Editing a nanobody against Roseburia adenosylcobinamide kinase

The target is adenosylcobinamide kinase from Roseburia: MEGRLELVIGGRAQGKSAYVKKKYPNAVCLDEKDLTEDGRLPVGDQTQDIILWDHFHLCVRNWQQAGMTMDEMQDRIEAICRACRHLVIISDEVGNGIVPLQKGDRVYRDLVGNLLIGIASKAERVDRIICQIPQQIK

The starting nanobody, numbered sequentially along its chain: DVQLVESGGGVVQPGGSLRLSCVASGYTVSLNSNGWYRQAPGKEREKVAHILITGRLDYADSAKGRFTISRDESKNTVYLQMNSLRPEDTAAYYCRAALALESKVYWGQGTLVTVSS

Modelled complex:
Amino acid sequence: MEGRLELVIGGRAQGKSAYVKKKYPNAVCLDEKDLTEDGRLPVGDQTQDIILWDHFHLCVRNWQQAGMTMDEMQDRIEAICRACRHLVIISDEVGNGIVPLQKGDRVYRDLVGNLLIGIASKAERVDRIICQIPQQIK
Amino acid sequence: DVQLVESGGGVVQPGGSLRLSCVASGYTVSLNSNGWYRQAPGKEREKVAHILITGRLDYADSAKGRFTISRDESKNTVYLQMNSLRPEDTAAYYCRAALALESKVYWGQGTLVTVSS
């Protein structure tokens, strides 16, 4: 129970948030606009709530545009994970099926992909959502 | 307002030591990522060290074993202890703060380090 991490991914508009909110109807849903100045979600250490971190890919976009480095992003993700007894990260699979022509868009796509790989390796469960249908892939 | 003020630069002989200080205001150093970067003439600014929110330290290969980044919460200050200095360490050194929710990185104005015989 303590330190549980789940990841929910899928394409845009596949019903990721709806699926997770139905699974955890009393969870606190936060997104990229809710992070505190220190990069934490606005929850206390060891919170008992299930925390949904929605739009993870948009948080990464904001961090990248600000000039943050990969190690800073990975560290902030780790800090958020430590603050939550049960965290569910919800993210688009950026660039699925489309190869960006601009270098900046490719960097962003690769960055999100690399961060999601790290999250998935630590998560106890990973689901991919296709048309609101969950497929457990870990 | 976020401000970063570096000090401690100067001229030192090869093998010498310097301690750089970065006094921060407008945010809490222990709650954010801080770092030191450097820029030699004609070169791009490069990372030297980060001290991260979790306390994790990350050093460039060129700094490992010679430089130590640290922070003092009571003085809201970030330090870079530089030992065994070499001529190739000659650069302007810049303090950096990355504030997550502002999606913004701040830089100081820099302090010059010159390592020469």

Every structure and binding outcome here comes from prediction, and none from measurement.

1. What happens when the binder's Leu31 goes to Asn and Arg96 to Leu? Leu31, in CDR1, rests against target Asp38, while Arg96, in CDR3, forms a salt bridge with target Glu72 and a hydrogen bond to the Gly67 backbone. The pair is predicted to destabilize the complex. The model cannot place the variant reliably. Leucine cannot replace arginine's polar bonds, a plausible cause, though neither edit is tested alone.

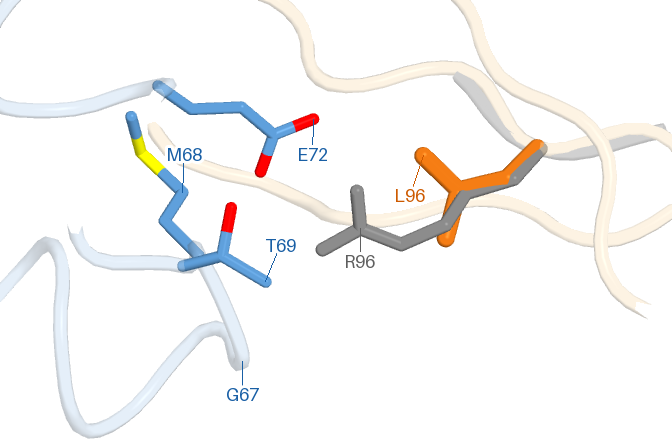
Arg96 to Leu is overlaid on the earlier pose near target Gly67 and Glu72, with the old side chain gray, the new one orange and target residues blue. Here and below, any dashes link polar atoms that lie close in one sampled model; only those that persist from model to model count as bonds in the text.

2. How does the binder fare with Thr54 to His and Val105 to Ile? Thr54, in CDR2, hydrogen-bonds to target Asp75 through backbone and side chain and touches Ala79; Val105, in CDR3, meets target Gly67. These edits are expected to hurt. No dependable pose emerges. Histidine may fit poorly where a small hydroxyl meets the aspartate, but its share of the loss is unknown.

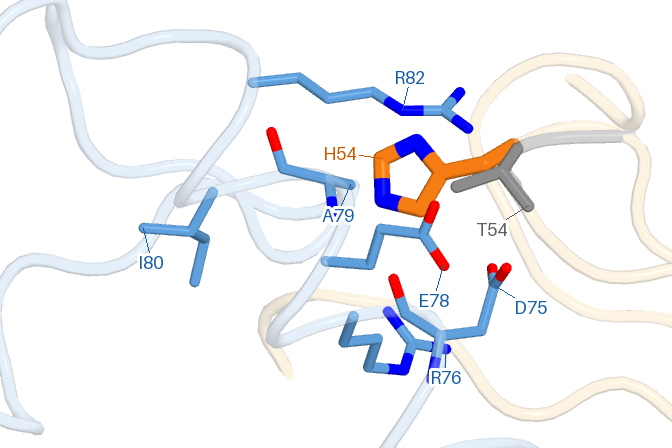
Thr54 to His is superimposed on the earlier pose beside target Asp75 and Ala79.

3. Does Lys104 to Val in the binder's CDR3 matter? The lysine only grazes target Ala66. By the model, this variant is less likely to bind. Its placement is uncertain, and so slight a contact does not explain the loss.

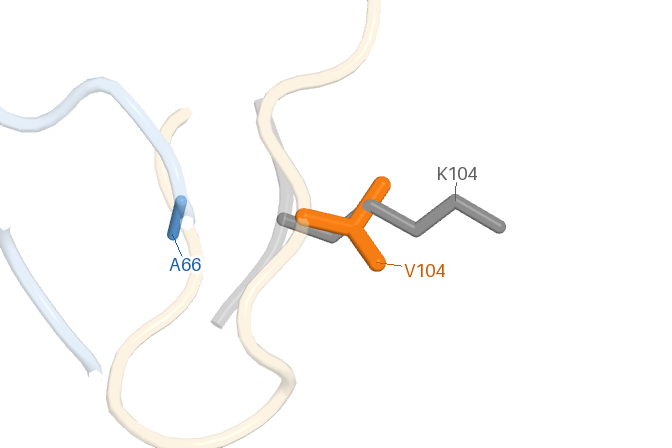
Lys104 to Val is shown beside target Ala66.

4. What about the binder's Leu31 to Thr together with Val105 to Ile? In the starting design, still the incumbent, these residues touch target Asp38 and Gly67 respectively. The edits are predicted to stabilize the complex greatly, and both carry forward in the new incumbent. The Thr31 backbone hydrogen-bonds to target Arg76, and Ile105 reaches target Met68 as well as Gly67. Binder Asn32 gains a hydrogen bond to target Arg76, and binder His50 to target Glu72, while binder Ala98 trades its bond to Arg76 for contact with Glu72. Isoleucine's extra carbon and a resettled CDR1 may work together, since Ile105 brought no net gain alongside His54.

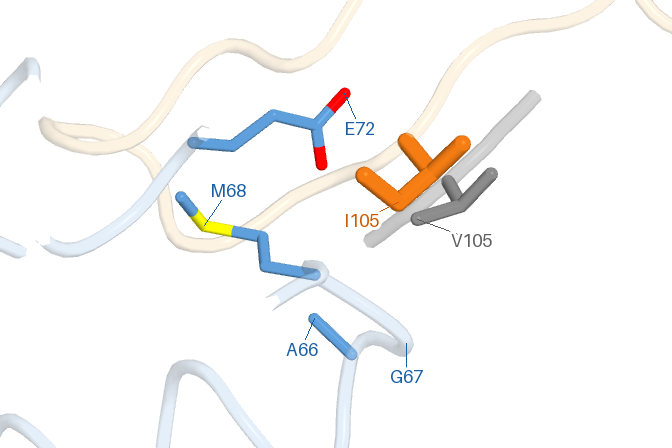
Val105 to Ile appears with target Gly67 and Met68.

5. What does Ala100 to Ser do in the binder's CDR3? The alanine nestles among target Trp63, Met68 and Arg76, its backbone hydrogen-bonded to Trp63. The edit is expected to hurt badly. The model finds no convincing arrangement for the complex. A hydroxyl probably suits this snug, largely nonpolar spot poorly, because burying it means shedding water.

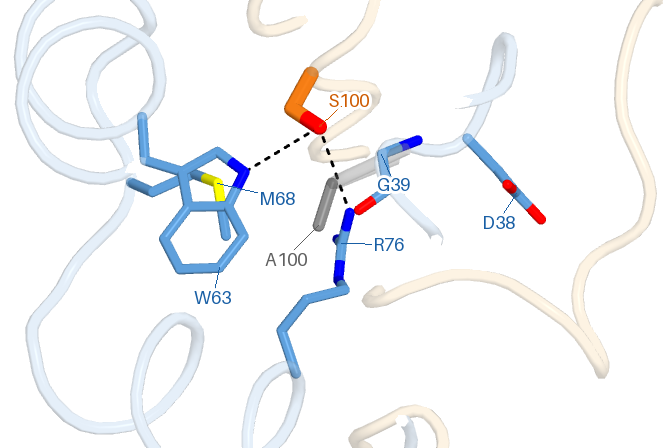
Ala100 to Ser is drawn among target Trp63, Met68 and Arg76.

6. How do Ile53 to Thr and Thr54 to Ser affect the binder's CDR2? Both old residues bond to target Asp75 through their backbones, Thr54 also through its hydroxyl, and Ile53 leans on target Arg76 and Ala79. The model rates this variant far less likely to bind. The backbone bonds survive and Thr53 adds a side-chain bond to Asp75, but Ser54 makes none, and the packing at both positions disappears. Binder Thr31 and Asn32 also lose their bonds to target Arg76, as does binder Ala100 to target Trp63. The lost bulk may have braced the wider interface.

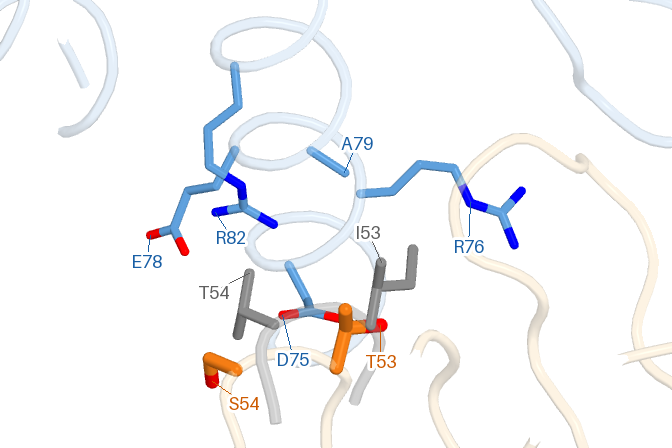
Ile53 to Thr and Thr54 to Ser are shown near target Asp75, Arg76 and Ala79.

7. What follows from the binder's Ile105 to Ser? The isoleucine lies against target Gly67 and Met68. This edit is predicted to destabilize the complex severely. No trustworthy pose results, and serine is probably too short and polar to cover that loop.

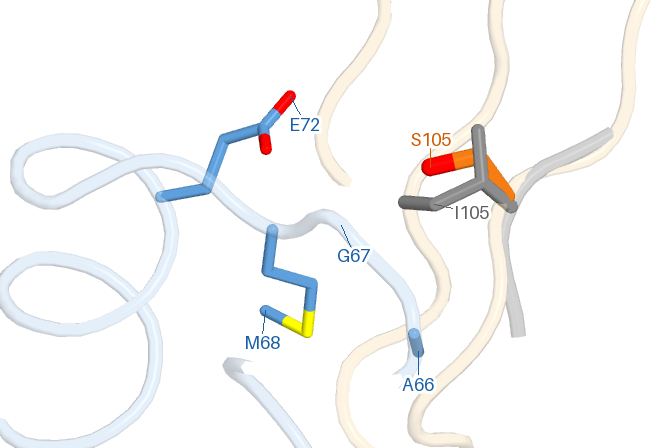
Ile105 to Ser is laid onto the earlier pose by target Gly67 and Met68.

8. What if the binder takes Thr54 to Arg and Arg96 to His? Thr54 bonds to target Asp75, and Arg96 to target Gly67 and Glu72. Together the edits are expected to hurt a great deal. The variant's position is unresolved. Histidine, shorter and mostly neutral, would likely forfeit the salt bridge, and arginine lacks threonine's hydroxyl, so either edit could be responsible.

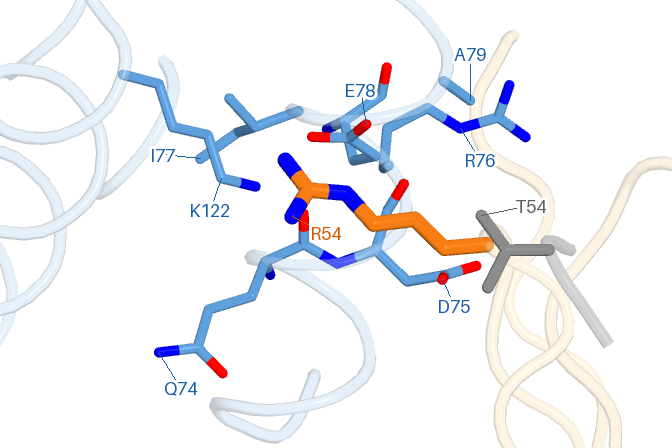
Thr54 to Arg is overlaid on the earlier pose near target Asp75 and Glu78.

9. Where do the binder's Thr31 to Leu and Glu102 to Lys lead? The Thr31 backbone bonds to target Arg76, while Glu102, in CDR3, just brushes target Leu35 and Thr36. Binding becomes much less likely, by the model. Leu31 keeps the backbone bond and touches target Arg40, and Lys102 skims target Thr36 and Glu37. Binder Leu101 gains contact with target Leu35 but loses Leu41 and its backbone bond to Thr36. That shift in CDR3 may be the cost, though it cannot be assigned to one edit.

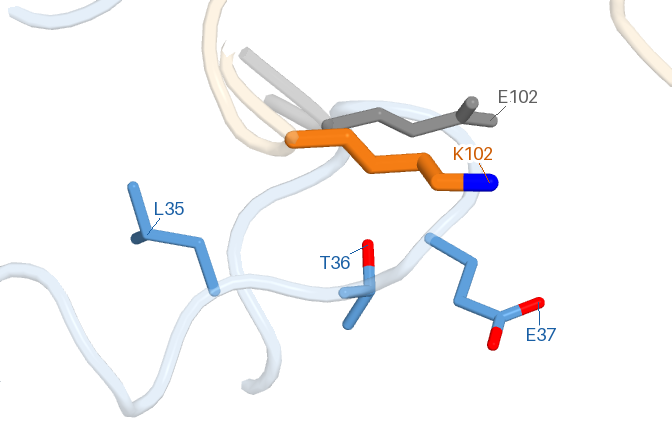
Glu102 to Lys appears beside target Leu35, Thr36 and Glu37.

10. How does the binder's CDR3 respond to Ala100 to Gly and Leu101 to Val? Ala100 sits against target Trp63, Met68 and Arg76; Leu101 contacts target Leu41 and Arg76 and bonds backbone to backbone with Thr36. A large destabilization of the complex is predicted. The model settles on no clear pose. Both edits remove nonpolar surface, and glycine may also loosen the loop.

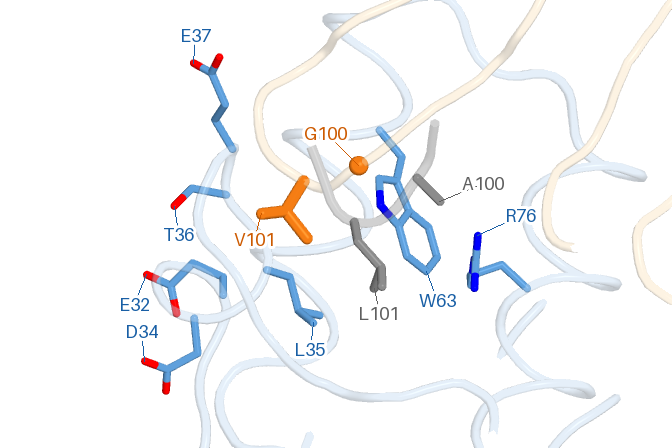
Ala100 to Gly and Leu101 to Val are placed on the earlier pose near target Thr36, Trp63 and Arg76.

11. What comes of pairing the binder's Leu52 to Tyr with Leu101 to Val? Leu52, in CDR2, lies along a target helix at Asp71, Glu72 and Asp75, and Leu101 meets target Thr36, Leu41 and Arg76. The combination is expected to hurt substantially. Its contacts cannot be read reliably. Tyrosine may crowd the helix, or valine may fall short of leucine's partners.

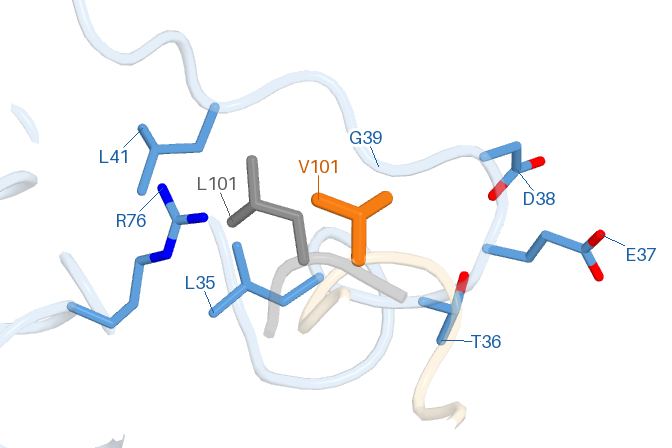
Leu101 to Val is superimposed on the earlier pose with target Thr36, Leu41 and Arg76.

12. What is the effect of the binder's Glu102 to Gln? The glutamate has only glancing contact with target Leu35 and Thr36. By the model, the variant is about as likely to bind, so the incumbent stays. Gln102 touches target Gly39, and the negative charge at this peripheral position seems dispensable.

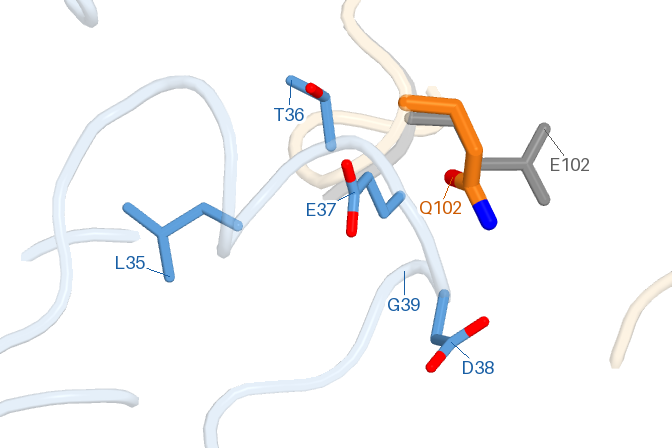
Glu102 to Gln is shown with target Leu35, Thr36 and Gly39.

13. How do the binder's Ser103 to Asp and Ile105 to Val turn out? Ser103, in CDR3, touches target Asn62, and Ile105 covers target Gly67 and Met68. They are predicted to destabilize the complex sharply. No credible pose is found. Valine may give up Met68, which it did not reach in the starting design, and aspartate may be repelled by nearby target Glu32.

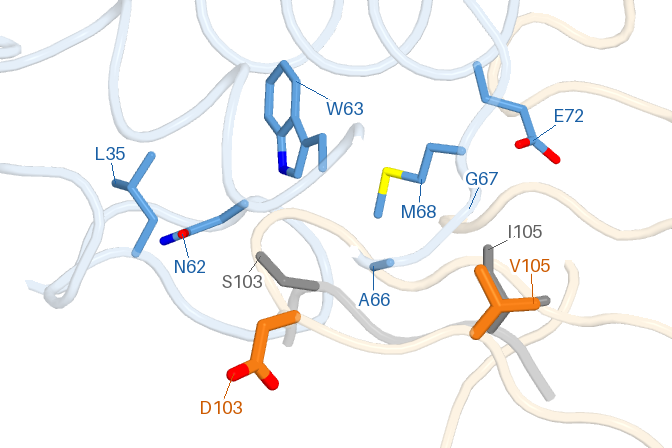
Ser103 to Asp and Ile105 to Val are drawn with target Asn62, Gly67 and Met68.

14. And what about the binder's Ser103 to Tyr? The serine touches only target Asn62. This edit is expected to help, and it joins Thr31 and Ile105 in the new incumbent. Tyr103 hydrogen-bonds to the backbone of target Glu32 and fits against that residue, Thr36, Cys59, Asn62 and Trp63. Binder Leu101 also gains contact with target Leu35. The ring appears to fill a hollow that serine leaves open, with its hydroxyl anchoring the far end.

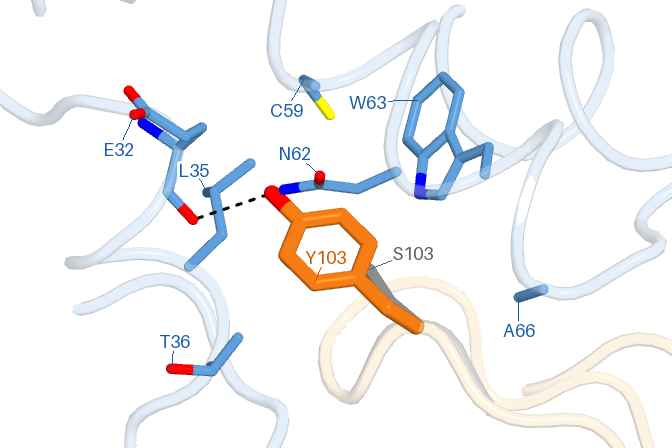
Ser103 to Tyr appears among target Glu32, Thr36, Cys59, Asn62 and Trp63.

15. What do the binder's Asn32 to Gln and Thr54 to Arg bring? Asn32, in CDR1, hydrogen-bonds to target Arg76, while Thr54 bonds to target Asp75 and now touches Glu78. The variant is less likely to bind than the incumbent, by the model. Gln32 keeps the bond to Arg76. Arg54 forms a salt bridge with target Glu78, but leaves Asp75 and approaches the positive charge of target Arg82, and binder Arg56 loses its bridge to Asp75. Those costs probably outweigh the new bridge, although Gln32 may contribute.

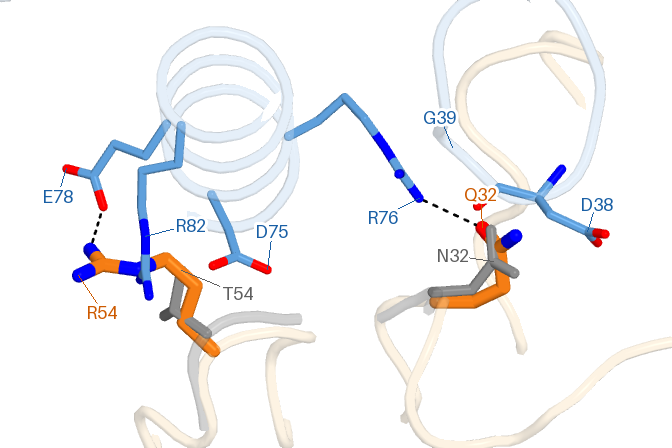
Asn32 to Gln and Thr54 to Arg are shown with target Asp75, Arg76, Glu78 and Arg82.

16. What happens with Arg56 to Leu in the binder's CDR2? The arginine forms salt bridges with target Asp75 and Glu78. The edit is predicted to destabilize the complex strongly. The model cannot position the variant with confidence, probably because leucine offers these acidic residues no opposing charge.

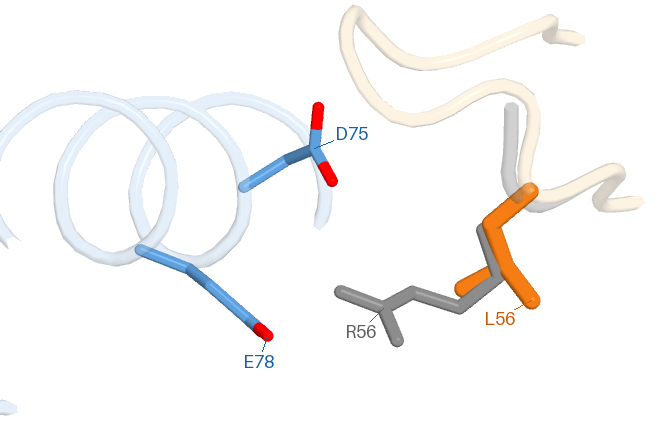
Arg56 to Leu is laid onto the earlier pose beside target Asp75 and Glu78.

The best design overall is variant 14, which carries Leu31 to Thr, Ser103 to Tyr and Val105 to Ile and is predicted to be far more likely to bind than the start: DVQLVESGGGVVQPGGSLRLSCVASGYTVSTNSNGWYRQAPGKEREKVAHILITGRLDYADSAKGRFTISRDESKNTVYLQMNSLRPEDTAAYYCRAALALEYKIYWGQGTLVTVSS

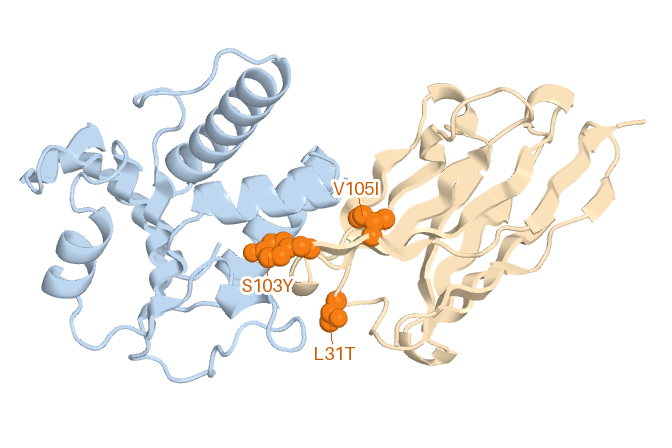
The whole final complex is shown with the target pale blue, the binder pale orange and the side chains that differ from the start as orange spheres.

The predictions favor a binder that meets the target's acidic helix with well-placed polar groups: Arg96 for target Glu72, Arg56 for target Asp75 and Glu78, and Thr54 for target Asp75. Binder Leu52 and Ile53 supply aliphatic packing along that helix, while the Thr31 backbone and Asn32 hold target Arg76. In CDR3, the model prefers a small nonpolar residue at 100, leucine at 101, tyrosine at 103 to reach target Glu32 and Trp63, and isoleucine at 105 over target Gly67 and Met68. Position 102 accepts glutamate or glutamine.

Single edits argue against serine at binder positions 100 and 105, leucine at 56 and valine at 104. Less certainly, because the evidence comes from paired edits, the predictions also disfavor replacing Arg96, putting bulky residues at 52 or 54, and shortening Ile53, Thr54 or Leu101.